Engineer: The target is a peptidase found in metagenomes, possibly just one domain of it: MINPTGGNVRRDAHGLGYFGSPREKMENGRIKRYRHRGRDYVCIPGQEVYIPFTAIPIRRKNPCEGYHGVIFRGRGIVGTLFYVQIEDSIINTELKEGDVIGIAEDISKKYEGVIPHVHYQIDKIDPELLISIYRMLRGRI

The starting design is a 66-residue minibinder: QNKKFSKRQEVVITGLLKLIAKLAPSEQAARDTVEFIAMGLSENQAEWVLKRFDKVLAEYKKEKAQ

Here is the predicted structure of the unmutated complex.
């Protein structure tokens, strides 16, 4: 799979963009600490965003008001991109790894101290897919 | 969810992690691949994978240093 923006992993006042990086938010008047659920790649707002692996965009999933996202499925994997504006025409159409899936938005306009980035996460991998890949590679050697 | 790998799955996945360490074009590429695998698993499975990979990578680096 590929980097959807070609940018570096996010690093700003709110922390690192790596999976599992510490995060904080205010919930019901208290600070809630949690872990980053994906990987954030720096983007240039308005740039093309590329699908990380061959998949079918199946529906929109918006992370917050004014910002957009997409869920896509392929090869036993479900993934999500946030802060990407998509056209309706790509829904239910297979995209190949590296095809344009949409245009990067500017999340820095919503949150002070956040640099522009696209959020990428893997929502689900079937463990049987991992076993199948291992057996295939093992069989070649 | 809180699913864990079976003992048989742990053996197979350890083998996969060893192949990732050996075949990836760089250490960072190997770590990226394992991180994306962990992202798609249950919390317990992800924790196990990340901890197992640290051990696998340490062993691979020791072998390579000889």
């Amino acid at each position: 799979m590929i980097n959807p923006t070609g940018g570096n992993v996010r690093r700003d006042a709110h922390g690192l963009g790596y999976f599992g990086s510490p995060r904080e938010k205010m919930e019901n008047g208290r600070i809630k600490r949690y872990r980053h659920r994906g990987r954030d790649y720096v983007c240039i707002p308005g740039q093309e965003v590329y699908i990380p692996f061959t998949a079918i965009p199946i529906r929109r999933k918006n992370p917050c008001e004014g910002y957009h996202g997409v869920i896509f499925r392929g090869r036993g994997i479900v993934g999500t991109l946030f802060y990407v504006q998509i056209e309706d025409s790509i829904i239910n159409t297979e995209l190949k790894e590296g095809d344009v899936i949409g245009i990067a938005e500017d999340i820095s306009k919503k949150y002070e101290g956040v640099i522009p980035h696209v959020h990428y996460q893997i929502d689900k991998i079937d463990p049987e897919l991992l076993i199948s890949i291992y057996r295939m590679l093992r069989g070649r050697i | 969810q809180n699913k864990k790998f079976s003992k048989r799955q742990e053996v197979v996945i350890t083998g996969l992690l060893k192949l990732i360490a050996k075949l990836a074009p760089s250490e960072q590429a190997a770590r990226d691949t394992v991180e994306f695998i962990a992202m798609g698993l249950s919390e317990n499975q992800a924790e196990w994978v990340l901890k197992r990979f640290d051990k696998v990578l340490a062993e691979y680096k020791k072998e390579k240093a000889q």

Where do they meet?

Analyst: The binder's first helix lays Leu16 and Leu19 against a hydrophobic, helical part of the target that includes Leu130, Tyr134 and Leu137. Its second helix lies across target strands and loops, where binder Asp32 and Glu35 pair with target Arg39, binder Phe36 and Met39 make nonpolar contacts, and binder Gly40 forms a backbone hydrogen bond. Every structure and outcome here is computed, with nothing measured at the bench.

Engineer: What does p.Met39Glu do in the binder's second helix?

Analyst: That variant ranks far lower than the start. Methionine rests against target Phe19, Gly38, Gln121 and Ile122, whereas with glutamate the binder has no reliable predicted placement. A carboxylate is costly to strip of water, so it probably makes a poor substitute for a flexible, nonpolar chain here.

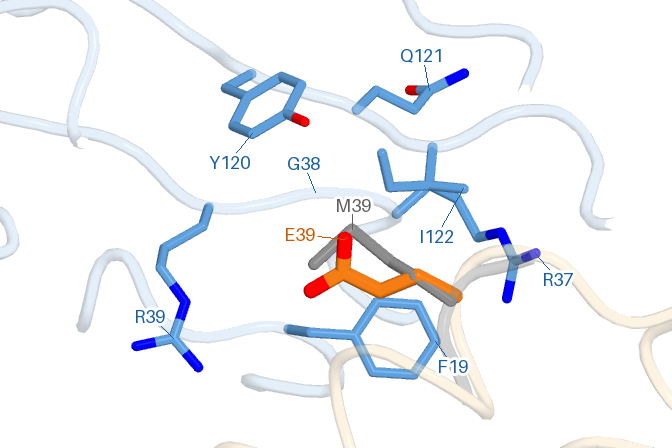
The p.Met39Glu swap near target Phe19, Gln121 and Ile122, with the old side chain gray, the new one orange and target residues blue. Throughout, dashed lines are the polar contacts of just the one model drawn; a bond that most other predictions lack is treated as absent in the text.

Engineer: And p.Glu35Leu, a turn earlier on that helix?

Analyst: It ranks far lower too. Glutamate lies against target Phe19 and forms a salt bridge with target Arg39. Leucine could in principle cover an aromatic ring, but it cannot pair with arginine, which may be why the modelled docking becomes uncertain.

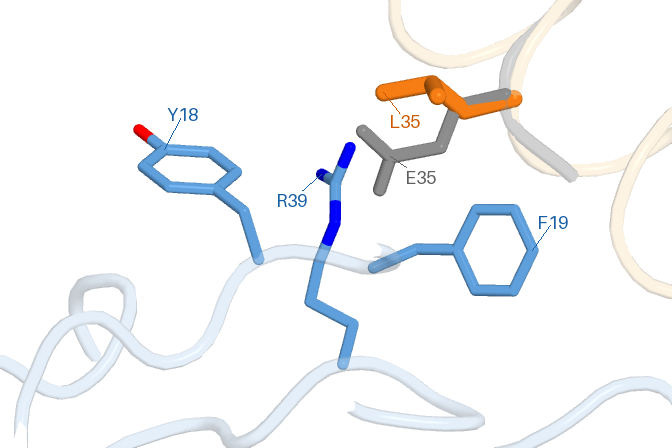
The p.Glu35Leu variant overlaid on the earlier design's pose, with target Tyr18, Phe19 and Arg39.

Engineer: How does p.Gln9Glu fare in the first helix?

Analyst: This one ranks higher and becomes the best design so far. Glutamine has no consistent contact with the target, and glutamate only grazes target Ile131, too little to explain the gain. An acid near a helix's N-terminus can stabilize it, which is one possible reason.

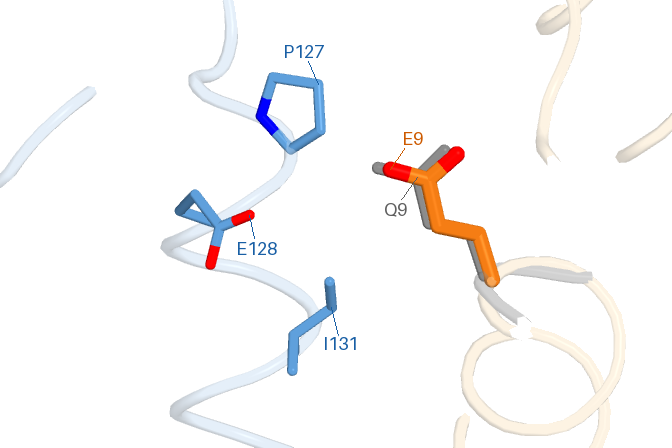
The p.Gln9Glu swap beside target Pro127, Glu128 and Ile131.

Engineer: With Glu9 in place, what about p.Val12Pro in the same helix?

Analyst: The variant ranks higher, so proline is carried forward as well. Like valine, it sits against target Ile131 and Tyr134. The contacts change elsewhere: binder Phe5 now meets target Pro127 and binder Glu9 settles onto target Ile131, while binder Phe36 loses target Ile122. Proline often bends a helix, and here it may bring the binder's N-terminal stretch closer to the target.

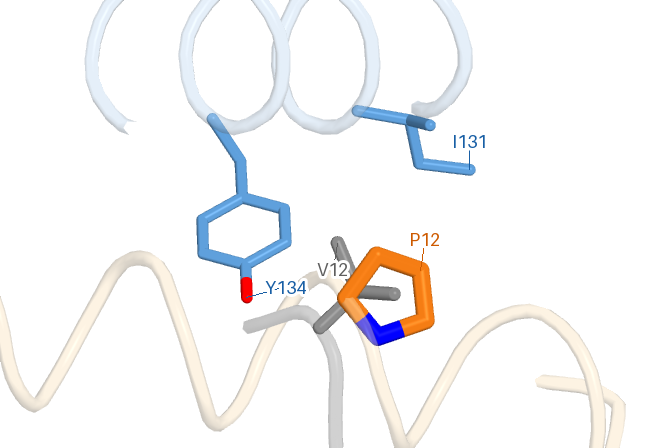
The p.Val12Pro swap with target Ile131 and Tyr134.

Engineer: What happens with p.Leu16Pro, a turn further along?

Analyst: It ranks far lower than the best design so far. Leucine covers target Leu130 and Tyr134, and with proline no convincing complex is predicted. Proline has less hydrophobic reach and lacks the amide hydrogen a helix needs, so it probably disturbs both the contact and the backbone supporting it.

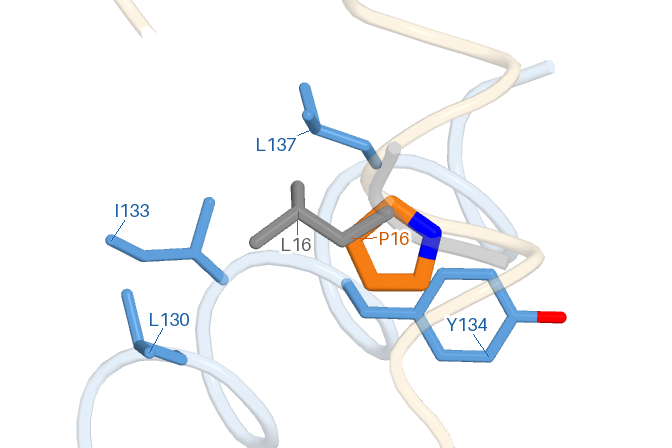
The p.Leu16Pro variant superimposed on the earlier design's pose, with target Leu130, Ile133, Tyr134 and Leu137.

Engineer: Back in the second helix, how does p.Glu35Trp compare?

Analyst: Tryptophan ranks much lower. The salt bridge to target Arg39 disappears, and despite its size the new ring only brushes target Phe19, which glutamate lies firmly against. Aromatic bulk apparently cannot stand in for the charge pair.

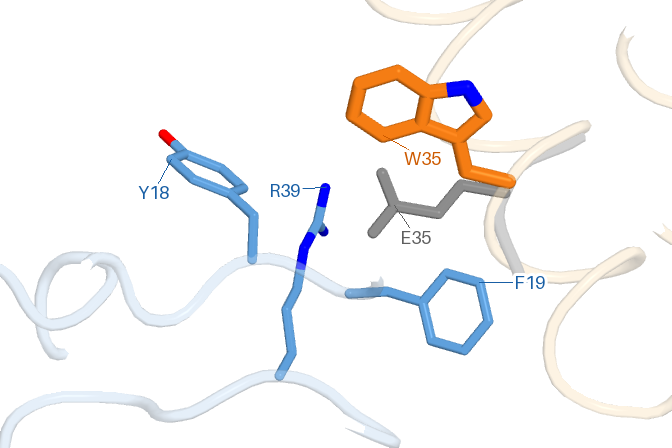
The p.Glu35Trp swap near target Tyr18, Phe19 and Arg39.

Engineer: And reversing the charge with p.Glu35Arg?

Analyst: Again the variant ranks far lower. Arginine makes only a glancing contact with target Phe19 and offers a positive charge where target Arg39 had an acidic partner. Nearby, binder Phe36 loses target Tyr120 and binder Met39 loses target Gly38. Leucine, tryptophan and arginine all lack the carboxylate, which suggests that it is what this position needs.

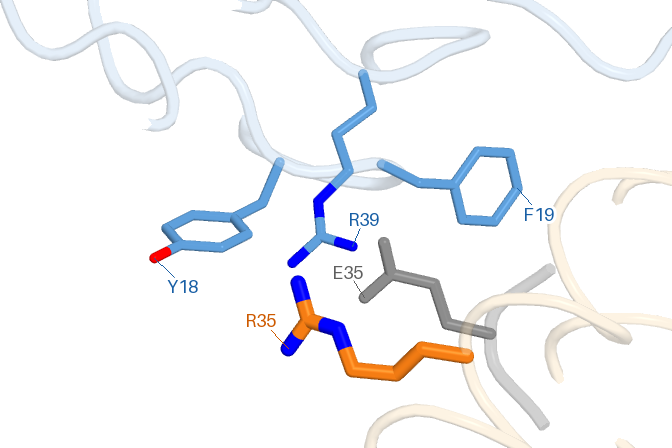
The p.Glu35Arg swap alongside target Tyr18, Phe19 and Arg39.

Engineer: What does p.Gly15Leu do in the first helix?

Analyst: It ranks far lower. Glycine just skims target Tyr134, whereas leucine presses against it, and binder Phe36 regains target Ile122. Those added contacts don't account for the drop. Perhaps the larger side chain changes how the helix sits, but more contact alone is evidently no guide to a better design.

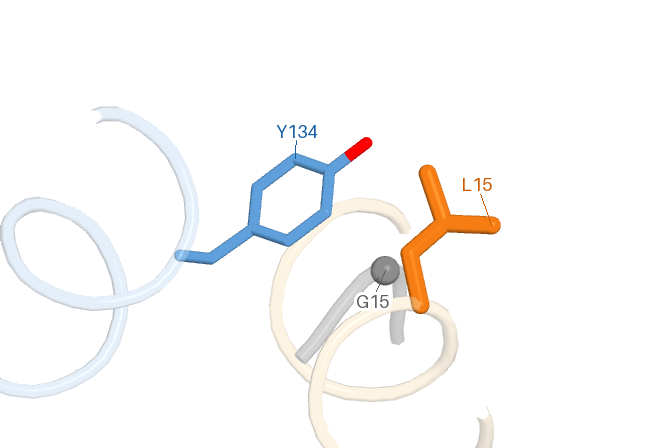
The p.Gly15Leu swap next to target Tyr134.

Engineer: In the third helix, how about p.Gln45Leu?

Analyst: That ranks lower, so glutamine stays. It lightly touches target Pro127, while leucine finds no lasting contact. Binder Glu35 gains a hydrogen bond to the backbone of target Phe19, yet the design is no better for it. A nonpolar group left without a partner at the edge of the interface may be the liability.

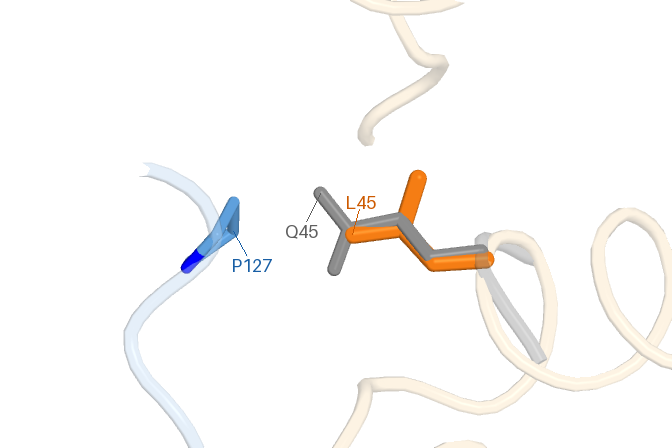
The p.Gln45Leu swap near target Pro127.

Engineer: Where does p.Val34Ala, in the second helix, come out?

Analyst: It ranks higher, joining Glu9 and Pro12 in the best design so far. Neither valine nor alanine makes steady contact with the target, so the interface offers no explanation. Alanine suits helices better than beta-branched valine does, and it may steady the helix that presents binder Asp32, Glu35, Phe36 and Met39.

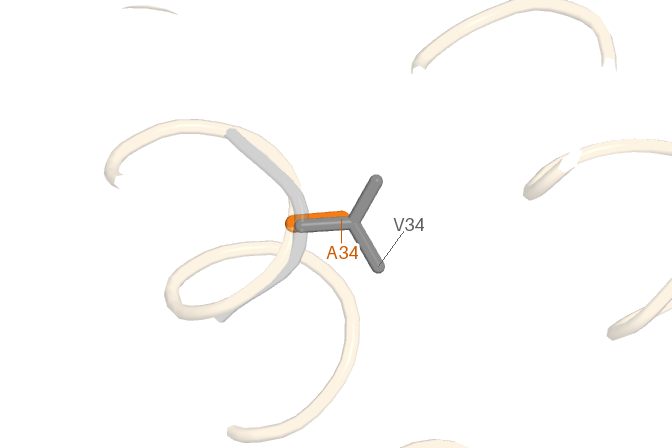
The p.Val34Ala swap, with no target residue near enough to be drawn.

Engineer: Building on that, what about p.Phe36Leu?

Analyst: Leucine ranks far lower. Phenylalanine spans target Met1, Arg39 and Tyr120; leucine keeps Met1 and reaches target Ile122 but gives up Arg39 and Tyr120. A flat aromatic face can lie against both arginine and tyrosine, which a small branched chain probably cannot imitate.

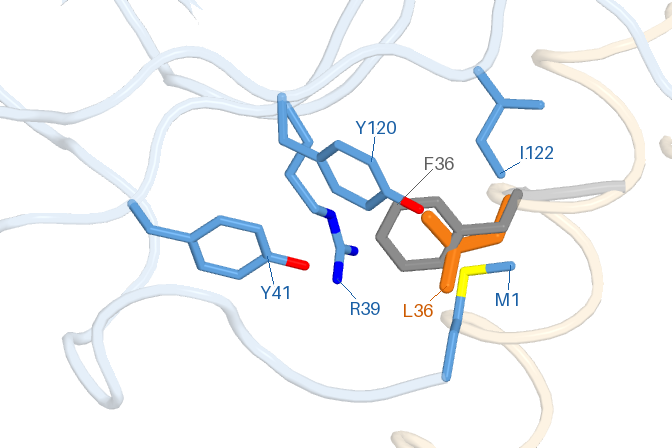
The p.Phe36Leu swap among target Met1, Arg39, Tyr120 and Ile122.

Engineer: And p.Phe36Met?

Analyst: This variant ranks lower, though by less than the leucine one. Methionine holds on to target Tyr120 and adds target Ile122, while losing target Met1 and Arg39. Its flexibility may let it fill part of the ring's space. Both replacements leave Arg39, so hydrophobicity alone seems insufficient here.

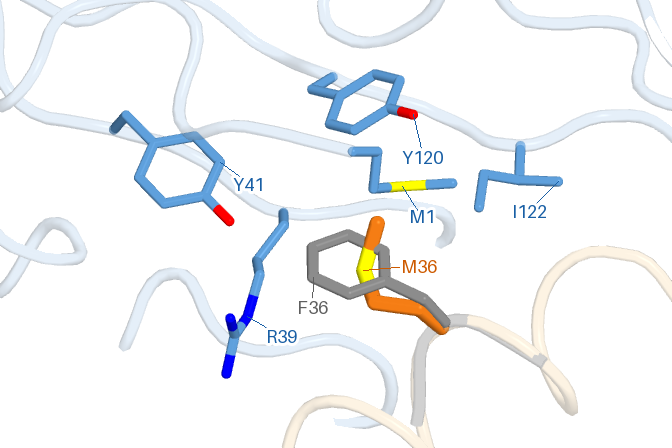
The p.Phe36Met swap amid target Met1, Arg39, Tyr120 and Ile122.

Engineer: How does p.Met39Tyr do, a turn further on?

Analyst: It ranks far lower. Methionine's fit among target Phe19, Gly38, Gln121 and Ile122 gives way to a complex too uncertain to read contacts from. Tyrosine is broader and stiffer and carries a polar hydroxyl, any of which could be at odds with a space suited to a slender nonpolar chain.

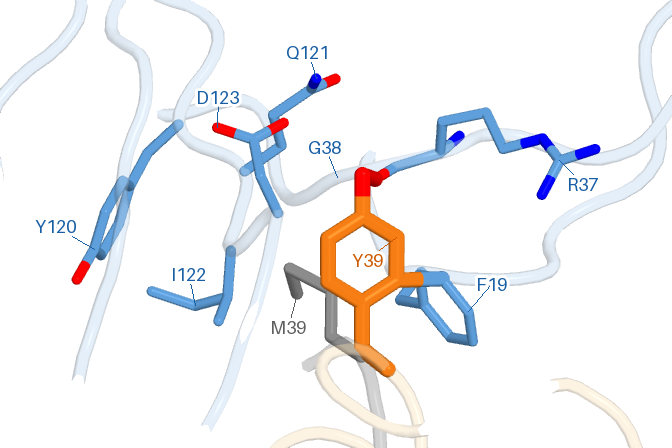
The p.Met39Tyr swap with target Phe19, Gly38, Gln121 and Ile122.

Engineer: What about p.Asp32Glu, which keeps the charge?

Analyst: The longer acid ranks lower. Both residues lie against target Arg39 and form a salt bridge with it, but in the variant binder Glu35 no longer rests on target Phe19. The extra methylene may shift the arrangement of the acids around the arginine, so length seems to matter along with charge.

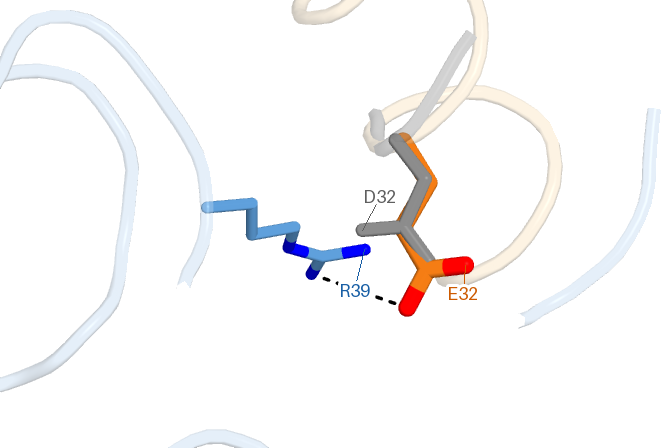
The p.Asp32Glu swap beside target Arg39.

Engineer: And p.Ile13Val in the first helix?

Analyst: It ranks far lower, small as the swap is. Isoleucine reaches target Leu130, whereas valine, one carbon shorter, has no dependable target contact. Binder Leu16 and Ile37 also gather around Leu130, so the shorter chain probably leaves a gap in that hydrophobic cluster.

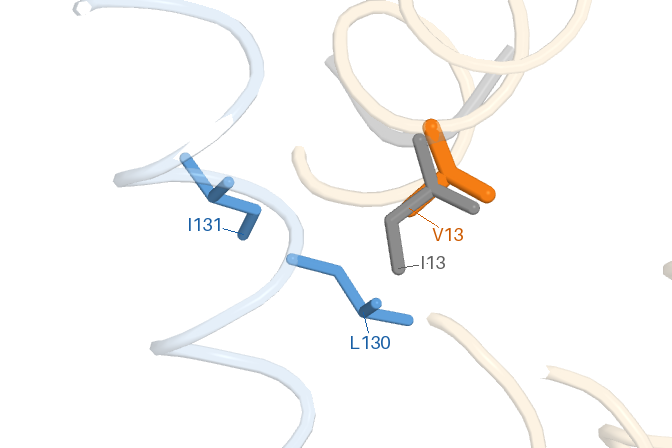
The p.Ile13Val swap near target Leu130 and Ile131.

Engineer: What comes of p.Gly40Asp, at the end of the second helix?

Analyst: The variant ranks much lower. Glycine makes a backbone-to-backbone hydrogen bond with target Ile125, and with aspartate the prediction no longer settles on a binding position. Having no side chain probably lets glycine come close enough to the target strand. Aspartate adds bulk and a charge, with target Asp123 and Asp126 nearby.

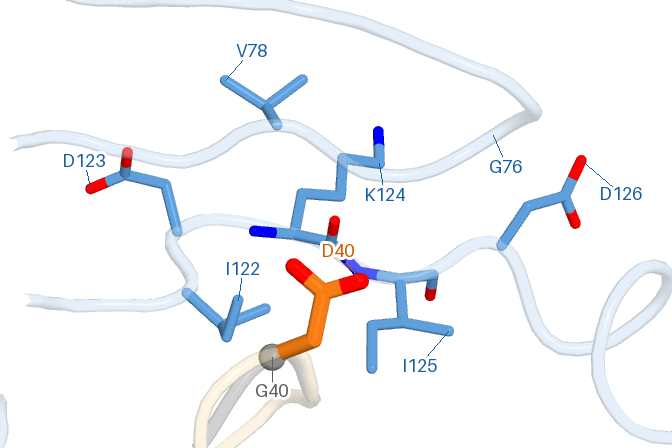
The p.Gly40Asp variant laid over the earlier design's pose, with target Ile122, Asp123, Lys124, Ile125 and Asp126.

Engineer: How does p.Gln45Phe fare in the third helix?

Analyst: Phenylalanine ranks far lower. Glutamine's faint contact with target Pro127 goes with nothing steady to replace it, and binder Ile13 comes away from target Leu130. As with leucine, a hydrophobic group finds no partner on the target, and the larger ring may also disturb how the binder's helices fit together.

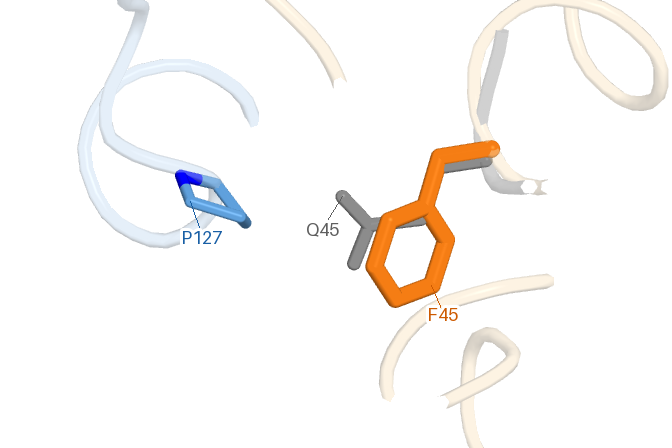
The p.Gln45Phe swap next to target Pro127.

Engineer: And p.Met39Phe in the second helix?

Analyst: That ranks far lower. In place of methionine's contacts with target Phe19, Gly38, Gln121 and Ile122, there is no trustworthy predicted arrangement. Phenylalanine has no hydroxyl, so polarity alone is unlikely to explain the tyrosine result. Together with glutamate, these swaps suggest a spot that needs a chain both nonpolar and narrow.

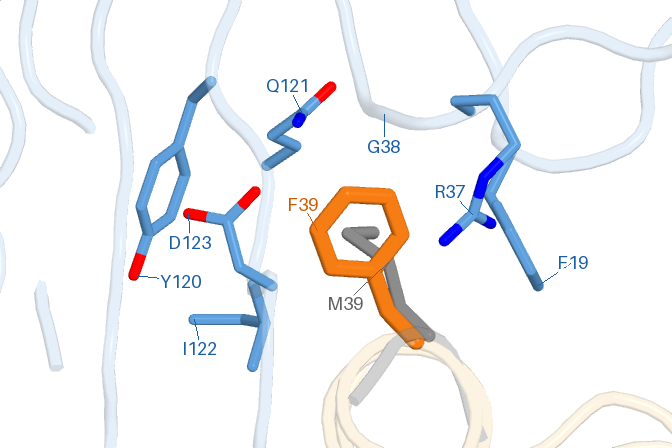
The p.Met39Phe variant placed on the earlier design's pose, with target Phe19, Gly38, Gln121 and Ile122.

Engineer: Which design is best overall?

Analyst: The one carrying p.Gln9Glu, p.Val12Pro and p.Val34Ala. It ranks far higher than the start, and its interface is predicted with confidence.

Its sequence is: QNKKFSKREEVPITGLLKLIAKLAPSEQAARDTAEFIAMGLSENQAEWVLKRFDKVLAEYKKEKAQ

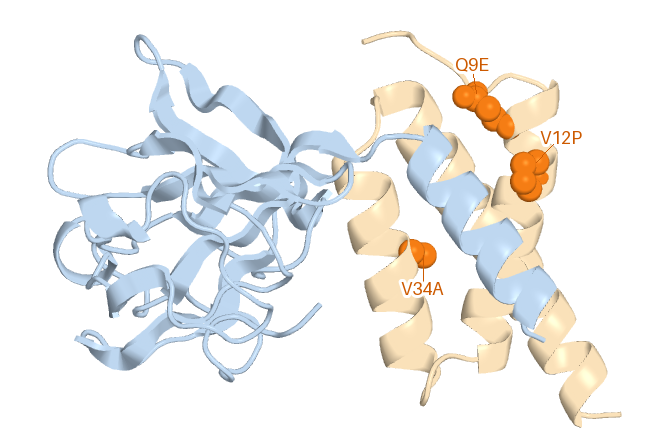
The whole final complex, with the target pale blue, the binder pale orange and the side chains that differ from the start as orange spheres.

Engineer: So what does this target want from a binder?

Analyst: On the binder's second helix, the predictions favor acids facing target Arg39, a short one at 32 and a longer one at 35. They favor an aromatic ring at 36 against target Met1, Arg39 and Tyr120, a slender methionine at 39 between target Phe19 and Ile122, and glycine at 40 for the backbone bond to target Ile125.

The target's helical patch is covered by nonpolar side chains. Binder Ile13, Leu16, Ile37 and Leu41 surround target Leu130, while binder Pro12, Leu16 and Leu19 meet target Tyr134, and binder Phe5 rests on target Pro127. Of these, positions 5, 19, 37 and 41 go untested. The gains come at the margins or away from the interface: proline at 12, alanine at 34 and glutamate at 9, even though that acid ends up near the like charge of target Glu128.

The predictions argue against removing the acid at 35, lengthening the one at 32, shortening 13, losing the ring at 36, or putting a ring or an acid at 39. They also disfavor proline at 16, leucine or aspartate in place of the glycines at 15 and 40 respectively, and large hydrophobic side chains at 45.